# Shaping a minibinder against a BadF/BadG/BcrA/BcrD-type ATPase domain

The target is a protein containing an ATPase domain of the BadF/BadG/BcrA/BcrD type. Its site combines strands, glycine-rich loops and neighbouring helices, and the binder facing it is a helical minibinder of 76 residues.

Target sequence: MDGGGTATTVMAAGLHGDLVKSFRLGPLNINGQSREAAEHTLTDLKRELEASGMNMSECRGICIGAAGISNRDTADLLTRYLKEQGMQGVIRLVGDHETALAGALKEPAGVILIAGTGSICYGINESGAKFRAGGYGHIIDDAGSAYAIGRDILKAVVRSSDGRQGQTLLKEITFRYLKMDSLEDLITWLYQPGRSKKEIAALAPLLEEGIREKDPASAGILDHCGEELTELAGAVLTHFQSPVPLVVSGSVLMKNDEIYRLFCKKAKNKFPQLEIMKMRGEAAQGAVRIILRETAERNGYETIPGN

Starting binder: NKLTENDFYIAMSEILGDDDIESQIDQYIGLLGFIYSQMEIAKEEGDAENYAALDDYEDQAEERLIEAIQEQAEEQ

A model of the two together, with the target as the first chain:
Amino acid sequence: MDGGGTATTVMAAGLHGDLVKSFRLGPLNINGQSREAAEHTLTDLKRELEASGMNMSECRGICIGAAGISNRDTADLLTRYLKEQGMQGVIRLVGDHETALAGALKEPAGVILIAGTGSICYGINESGAKFRAGGYGHIIDDAGSAYAIGRDILKAVVRSSDGRQGQTLLKEITFRYLKMDSLEDLITWLYQPGRSKKEIAALAPLLEEGIREKDPASAGILDHCGEELTELAGAVLTHFQSPVPLVVSGSVLMKNDEIYRLFCKKAKNKFPQLEIMKMRGEAAQGAVRIILRETAERNGYETIPGN
Amino acid sequence: NKLTENDFYIAMSEILGDDDIESQIDQYIGLLGFIYSQMEIAKEEGDAENYAALDDYEDQAEERLIEAIQEQAEEQ
């Protein structure tokens, strides 16, 4: 249980910014106010850096994620120590929570809404409390996901075919995509053993042609998707006292501009100060490259070229 | 540079091996962000083959992230 101890992640980059070396230290005693406590932290870091064999004079950048780094005295000591060891390049000191969420969010608190093959909304508020809605799988959930859209497309095809609803372009579009020429072929395909959730979700992009051609069934599915995603995000957002960023991810919101625009409209109607943005990966890129390098070196796997 | 298939599966294995579920969640979020950055580059460069590979990686990492979030909820 890591309640007060936080792992220290060290990232070092070569002359071109490529990751050269990464390692994870145990908890460091960084939050002390005394010089003695900071020097113990530096002694542990020095020992690990020397054990790793790093040549600091050739390092163009180092990034350290550690608890208590917002303490200016600790940050200054770490920076001075690294320069005394020959470091000439960029020194970046970040908090331990910042490395994981900063690439997706600008703030230490925020909400992510995922609508891909499945769906879920997850958030961390200002006090660090966690909230989630959805994610219970396709049998009872996955509202607003690509699976849900694909299923709704198939429902529209069936209902149009048996007269419960009027004609829809989705029938023609679906049959063309699946290379089928009858409802019976569709039903046979759908209920074959091994038909995956992902194969149903793959139908979701077909909605785009229906929307573009102003098909009424397609418009209804779009609106329902927007409502479900708004409901999902709202279940998490009600736990926040102040405006927070909402990051969207997954193919539904990242790849379909009509769904994204409709979601933003509906969500901002309920939460007027909500800031919505698509997922970005600048800080996450650094973290992933560090993990890849450390794993390859630890397991004896050949290092990734350019790192 | 480009995320290779080997790099992706090493990252996925390392994240799953972290016994701190909250750390897993944070790392899957980061991996998804990285994949979307790479997909954007592949699209701009017209690299349809790399884009398709990245699209598959996104789906797999997304699935793992949803599972990790649900596991966290069940442990609470």

Every structure and every effect on binding described here comes from computation, not experiment. Each trial makes several swaps in the parent, the best design up to that point, and is compared with it.

## The target's strands and glycine-rich loops

When the first trial is modelled, with N to F at position 6 and E to S at position 62, the complex is destabilized. In the parent, binder E62 lies against target I114 and G116 and hydrogen-bonds to the backbone of T117. Serine only grazes target I114 and G250, perhaps because it is too short to span the gap. Binder F6 finds target E58, but in a different binding pose, and neither swap can be blamed alone.

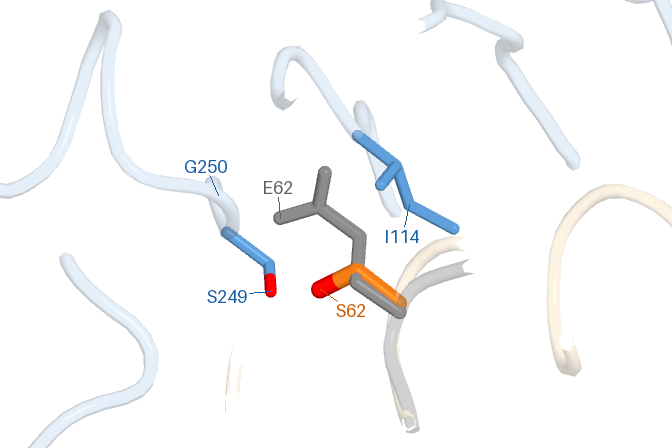
E to S at position 62 near target I114, S249 and G250, with the old binder overlaid on the new pose, the old side chain gray, the new one orange and target residues blue. Here and below, any dashes link polar atoms that lie close in one sampled model; only those that persist from model to model count as bonds in the text.

Changing I to K at position 25 and F to L at position 34 appears to hurt predicted binding badly. Binder K25 keeps the isoleucine's contact with target Y122 and adds a hydrogen bond, while position 34 moves from target V288 to A100. As the binder shifts, its D59 no longer rests against target K198, and its Q70 loses the backbone of G134. New contacts with target L101 and S249 apparently do not compensate.

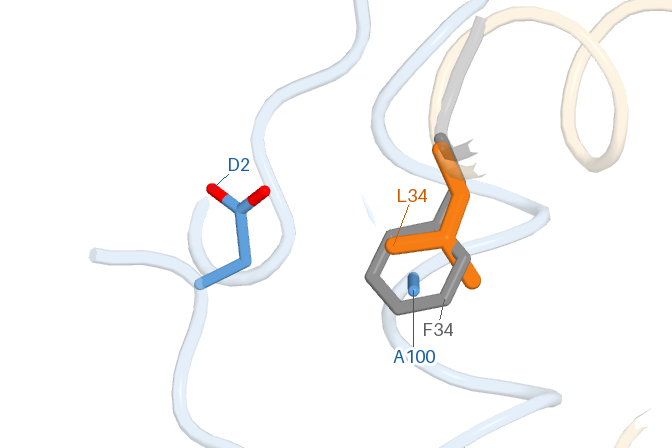
F to L at position 34 near target D2 and A100, with the old binder overlaid on the new pose.

The variant with I to Y at position 69 and Q to E at position 72 loses much of its predicted affinity. No reliable pose emerges, so only the old contacts can guide an explanation. Binder I69 nestles among target I120, Y122 and R132, and Q72 leans on Y122 and K130. A tyrosine ring may be too bulky here, although the added charge could also contribute.

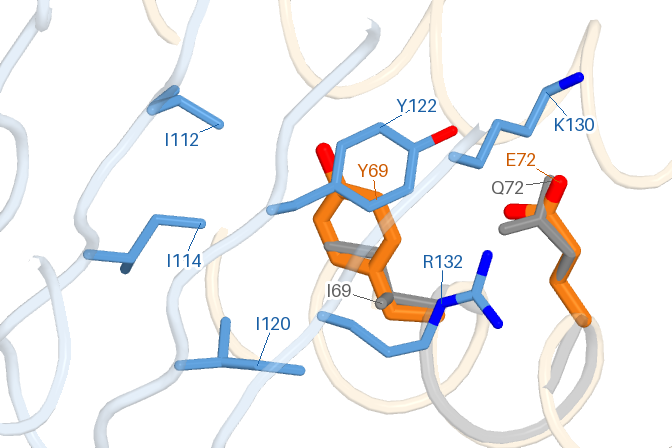
I to Y at position 69 and Q to E at position 72, overlaid on the parent's pose near target I120, Y122, K130 and R132.

## The faces of the binder's helices

With D to N at position 7 and F to L at position 34, the modelled complex is strongly destabilized. Binder position 7 trades a faint touch on target L292 for L15 and R60, and position 34 leaves V288 for T9, M11 and A284. The displaced binder loses the hydrogen bond from its S37 to the backbone of target G281. Leucine at 34 has now accompanied two large losses, though never alone.

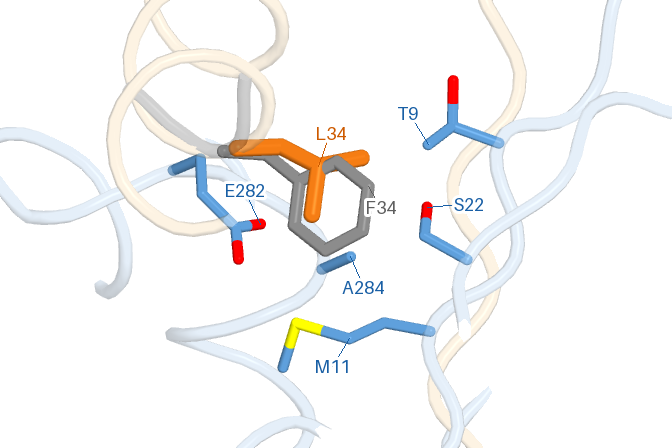
F to L at position 34 near target T9, M11 and A284, with the old binder overlaid on the new pose.

Swapping I to F at position 29, G to A at position 33 and Y to P at position 36 looks very damaging to predicted binding. Binder Y36 normally lies against target M254 and M279 and hydrogen-bonds to the backbone of G250, whereas proline meets only R280. Binder F29 settles against target I112 and A33 brushes M279, but contacts with Y122 and K130 are lost elsewhere. Proline removes the ring and hydroxyl and tends to disrupt helices, making it a plausible, though unisolated, cause.

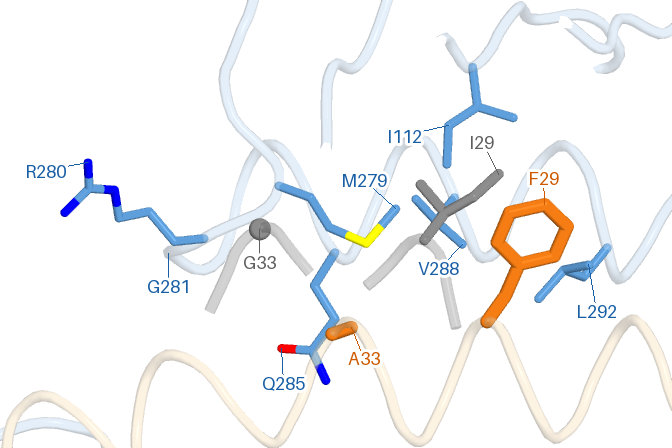
I to F at position 29 and G to A at position 33 near target I112, M279, R280 and G281.

The variant carrying D to M at position 7 and I to F at position 69 suffers a large drop in computed affinity. Again the model cannot place the binder with confidence. Binder D7 only skims target L292 in the parent, whereas I69 has close neighbours in target I120, Y122 and R132. The similar result with tyrosine suggests that this spot suits a branched aliphatic side chain better than a ring.

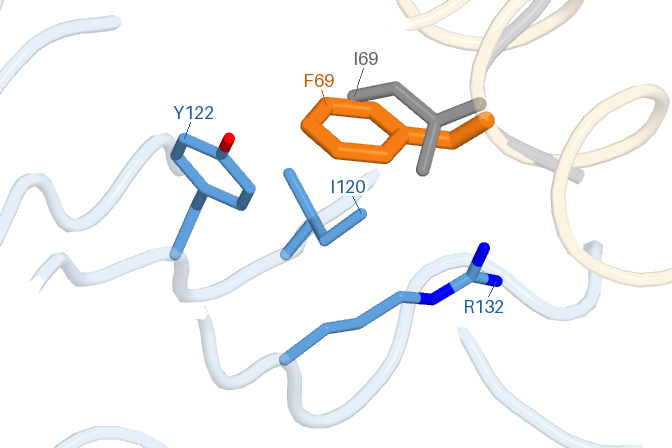
I to F at position 69 near target I120, Y122 and R132.

When E to R at position 22, I to Q at position 29 and D to E at position 55 are modelled together, the complex is greatly weakened. Binder R22 gives up the salt bridge to target K130 and rests on I124, as might be expected when like charges meet. Binder Q29 contacts target I112 and M279, and E55 preserves the salt bridge to K255. The pose shifts, and binder D59 loses its hydrogen bond to target T117.

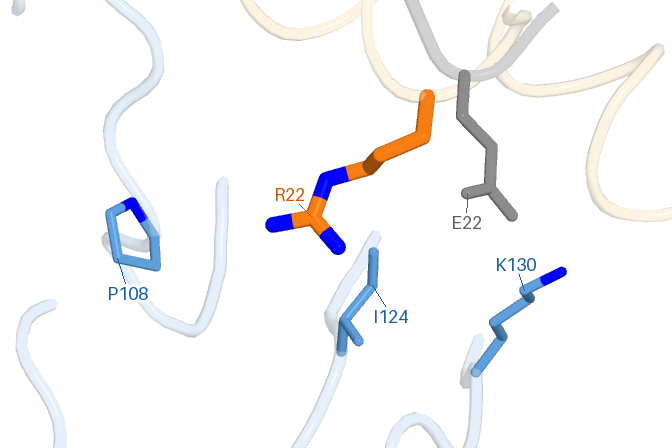
E to R at position 22 near target P108, I124 and K130.

Combining I to V at position 25, F to K at position 34 and L to Y at position 65 appears to impair predicted binding severely. In the parent, these positions make nonpolar contacts with target Y122, V288 and I114, respectively. The swaps shorten the first side chain, charge the second and enlarge the third. Without a dependable pose, their effects cannot be separated.

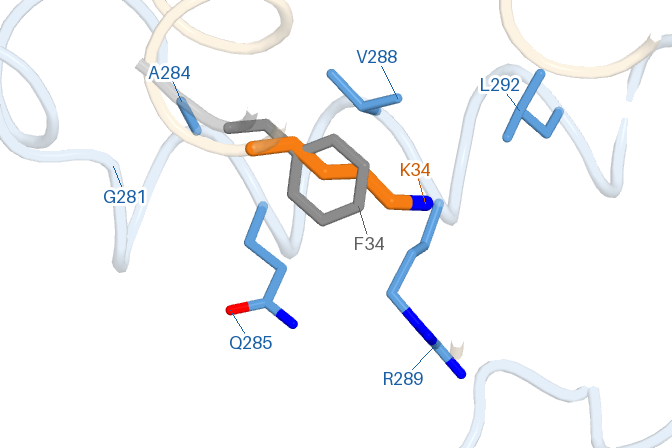
F to K at position 34, overlaid on the parent's pose near target A284, Q285 and V288.

## Around target G281 and the C-terminal helix

The variant with D to P at position 7 and L to I at position 32 roughly keeps its predicted affinity, and the parent is retained. Binder P7 sits more firmly against target L292, while position 32 leaves M279 and only brushes S249. The shifted binder gains contacts with target T99 and A100 but loses some with G116, K198 and G281. These changes may simply balance.

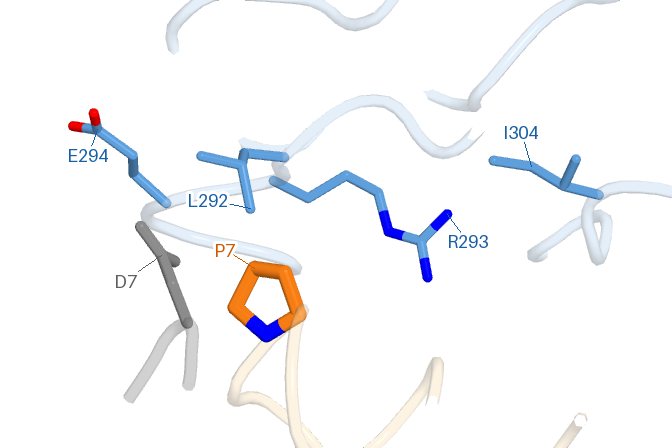
D to P at position 7 near target L292, R293 and E294.

Modelling N to K at position 6, S to P at position 37 and Q to L at position 38 destabilizes the complex substantially. Binder P37 lies against target R280 and lacks the serine's hydrogen bond to G281. Positions 6 and 38, previously without steady partners, meet target E58 and M11 in a different pose. As at position 36, proline may distort the helix.

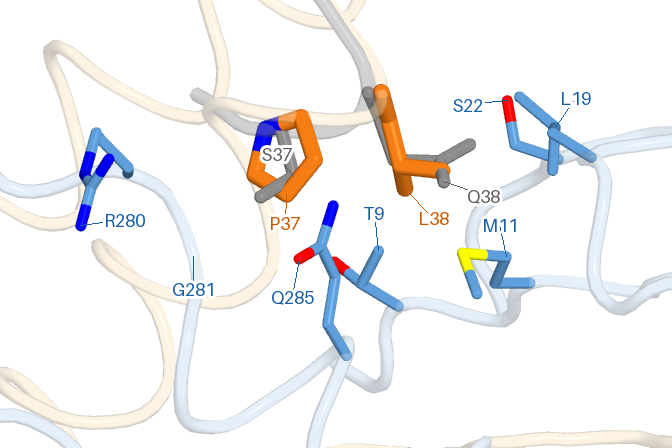
S to P at position 37 and Q to L at position 38 near target M11, R280 and G281, with the old binder overlaid on the new pose.

Changing E to Q at position 14, L to E at position 32 and S to A at position 37 seems to hurt predicted binding. Neutral Q14 in the binder loses the salt bridge to target R298, and A37 has no hydroxyl to offer G281. Binder E32 still touches target M279, but places a charge beside a nonpolar side chain. Any of these could contribute.

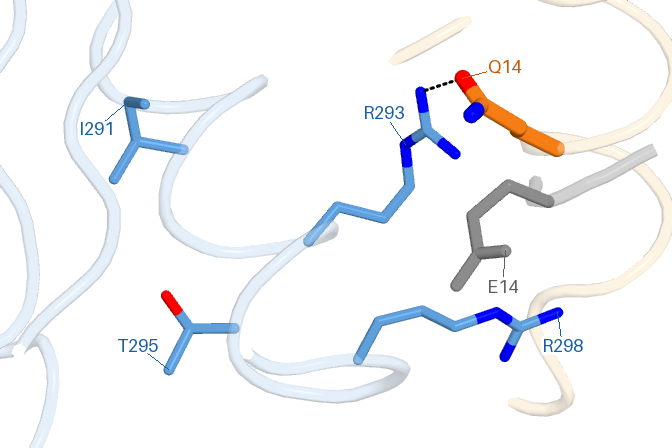
E to Q at position 14 near target I291, T295 and R298.

The variant with F to K at position 34, S to D at position 37 and D to E at position 55 gains predicted affinity and becomes the parent. Binder K34 has no steady partner, so the contact with target V288 is evidently dispensable here. Binder D37 retains the hydrogen bond to target G281, and E55 the salt bridge to K255. As the pose shifts, binder G33 bonds backbone to backbone with target G281, Y36 bonds to S249, and E58 pairs with K255. These gains may outweigh lost contacts with target G116, G118 and G134. Both K34 and E55 also appeared in much poorer variants, so the credit belongs to the combination.

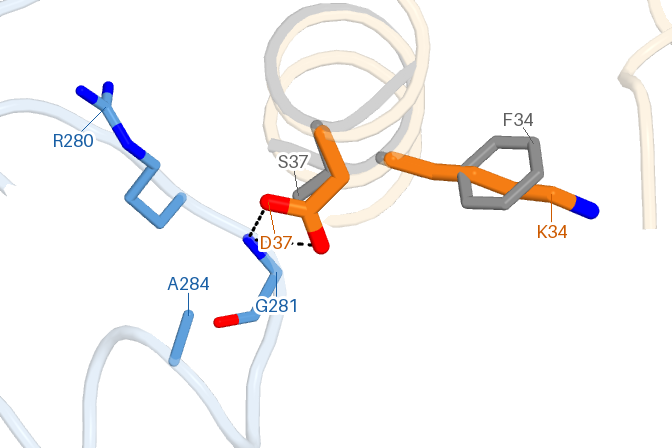
S to D at position 37 and F to K at position 34 near target R280, G281 and A284, with the old binder overlaid on the new pose.

## The charged margins of the site

When E to W at position 55, D to S at position 59 and Q to Y at position 76 are modelled, the complex is essentially unaffected, and the swaps are not kept. Binder W55 exchanges its salt bridge for a broad contact with target G250, S251, M254 and K255. Binder S59 loses the bonds to target T117 and K198, while Y76 hydrogen-bonds to K130. The new contacts may offset the lost charge pairs.

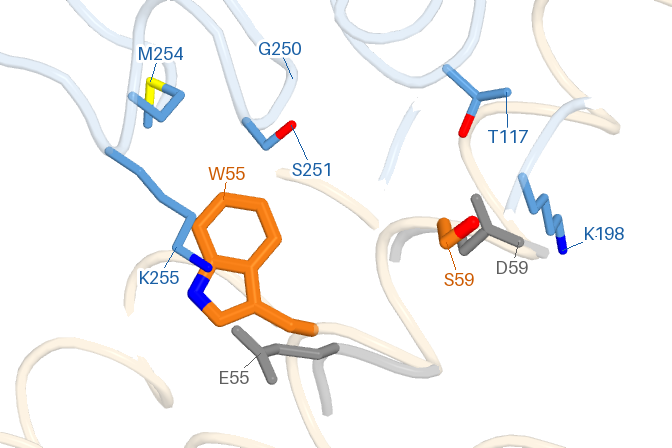
E to W at position 55 and D to S at position 59 near target T117, K198, M254 and K255.

Swapping D to E at position 37 and E to R at position 44 appears to weaken predicted binding. Binder E37 still touches target G281 but no longer hydrogen-bonds to it, suggesting that the extra methylene misplaces the carboxylate. Position 44 loses only a faint contact with target K21 and S22. Gains at target G118, G134 and G250 do not rescue the variant.

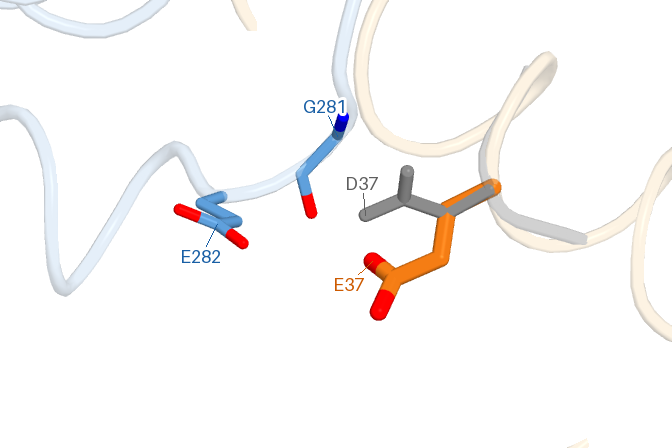
D to E at position 37 near target G281 and E282, with the old binder overlaid on the new pose.

The variant with E to R at position 22 and I to L at position 66 loses a great deal of predicted affinity. Binder L66 keeps the contacts with target I114 and I120, but R22 again abandons K130. The pose shifts, and binder D59 loses its bonds to target T117 and K198. The recurrence points to charge reversal at 22 as the likelier cause.

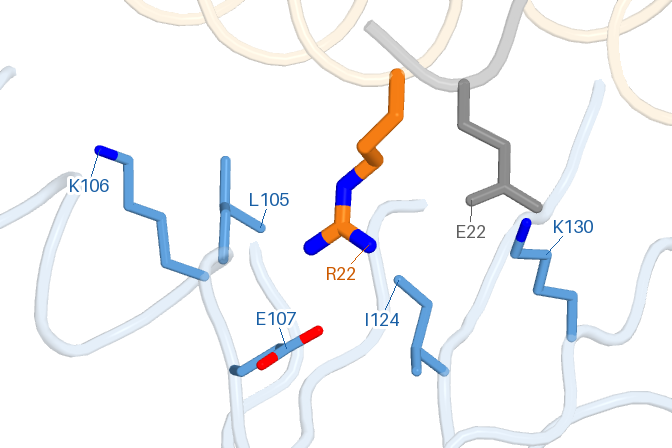
E to R at position 22 near target E107, I124 and K130.

With E to D at position 22 and A to T at position 61, the modelled complex is stabilized, and this variant becomes the parent. The shorter D22 in the binder keeps the salt bridge to target K130, while position 61 has no steady partner before or after. Elsewhere, binder D56 pairs with target K198, and Q70 regains the backbone of G134. The local contacts do not explain the gain, and neither swap is isolated.

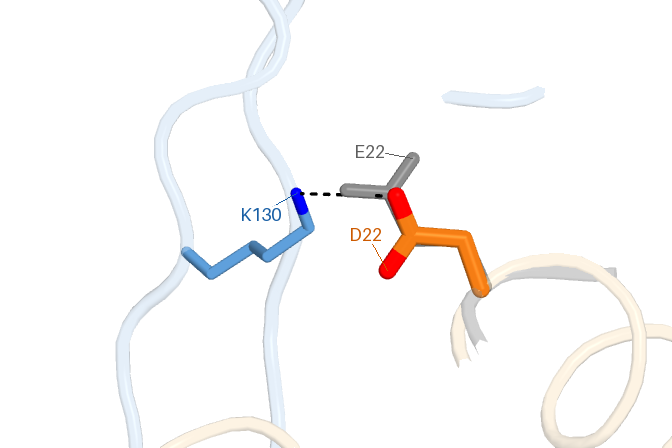
E to D at position 22 beside target K130.

Changing Y to E at position 51 and A to S at position 73 looks neutral for predicted binding, so the parent stays. Binder position 51 loses a marginal touch on target K255, and S73 meets R132 more loosely than alanine does. Binder Q70 also loses its hydrogen bonds to target G134 and G135, at little apparent cost.

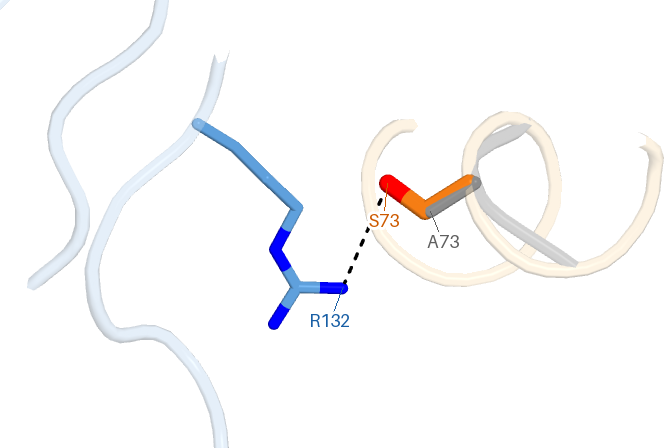
A to S at position 73 beside target R132.

## What the target asks of a binder

The best design carries D22, K34, D37, E55 and T61. It is predicted to bind better than the starting binder, through a confidently modelled interface.

Final binder: NKLTENDFYIAMSEILGDDDIDSQIDQYIGLLGKIYDQMEIAKEEGDAENYAALEDYEDQTEERLIEAIQEQAEEQ

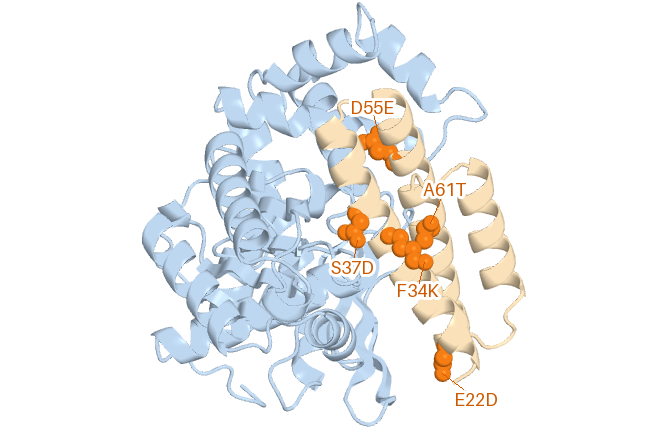
The whole final complex, with the target pale blue, the binder pale orange and side chains that differ from the start as orange spheres.

The predictions favor aliphatic side chains at binder positions 25, 65, 66 and 69, covering target I114, I120 and Y122. Binder Y36 supplies a ring for target M254 and M279 and hydrogen bonds to S249 and G250. Beside it, binder G33 and a short polar residue at 37 engage the backbone of target G281. Binder E62, Q70 and Q72 add hydrogen bonds to target G250, the G134–G135 loop, and Y122 and R132, respectively.

Around this core, the models favor acids facing the target's lysines: binder position 22 for K130, 55 and 58 for K255, and 56 and 59 for K198. Some exchange is tolerated at 55 and 59, and position 34 need not be hydrophobic. Although no swap is tested alone, the predictions argue against arginine at 22, aromatic rings at 69, proline at 36 or 37, leucine at 34, alanine or glutamate at 37, and serine at 62.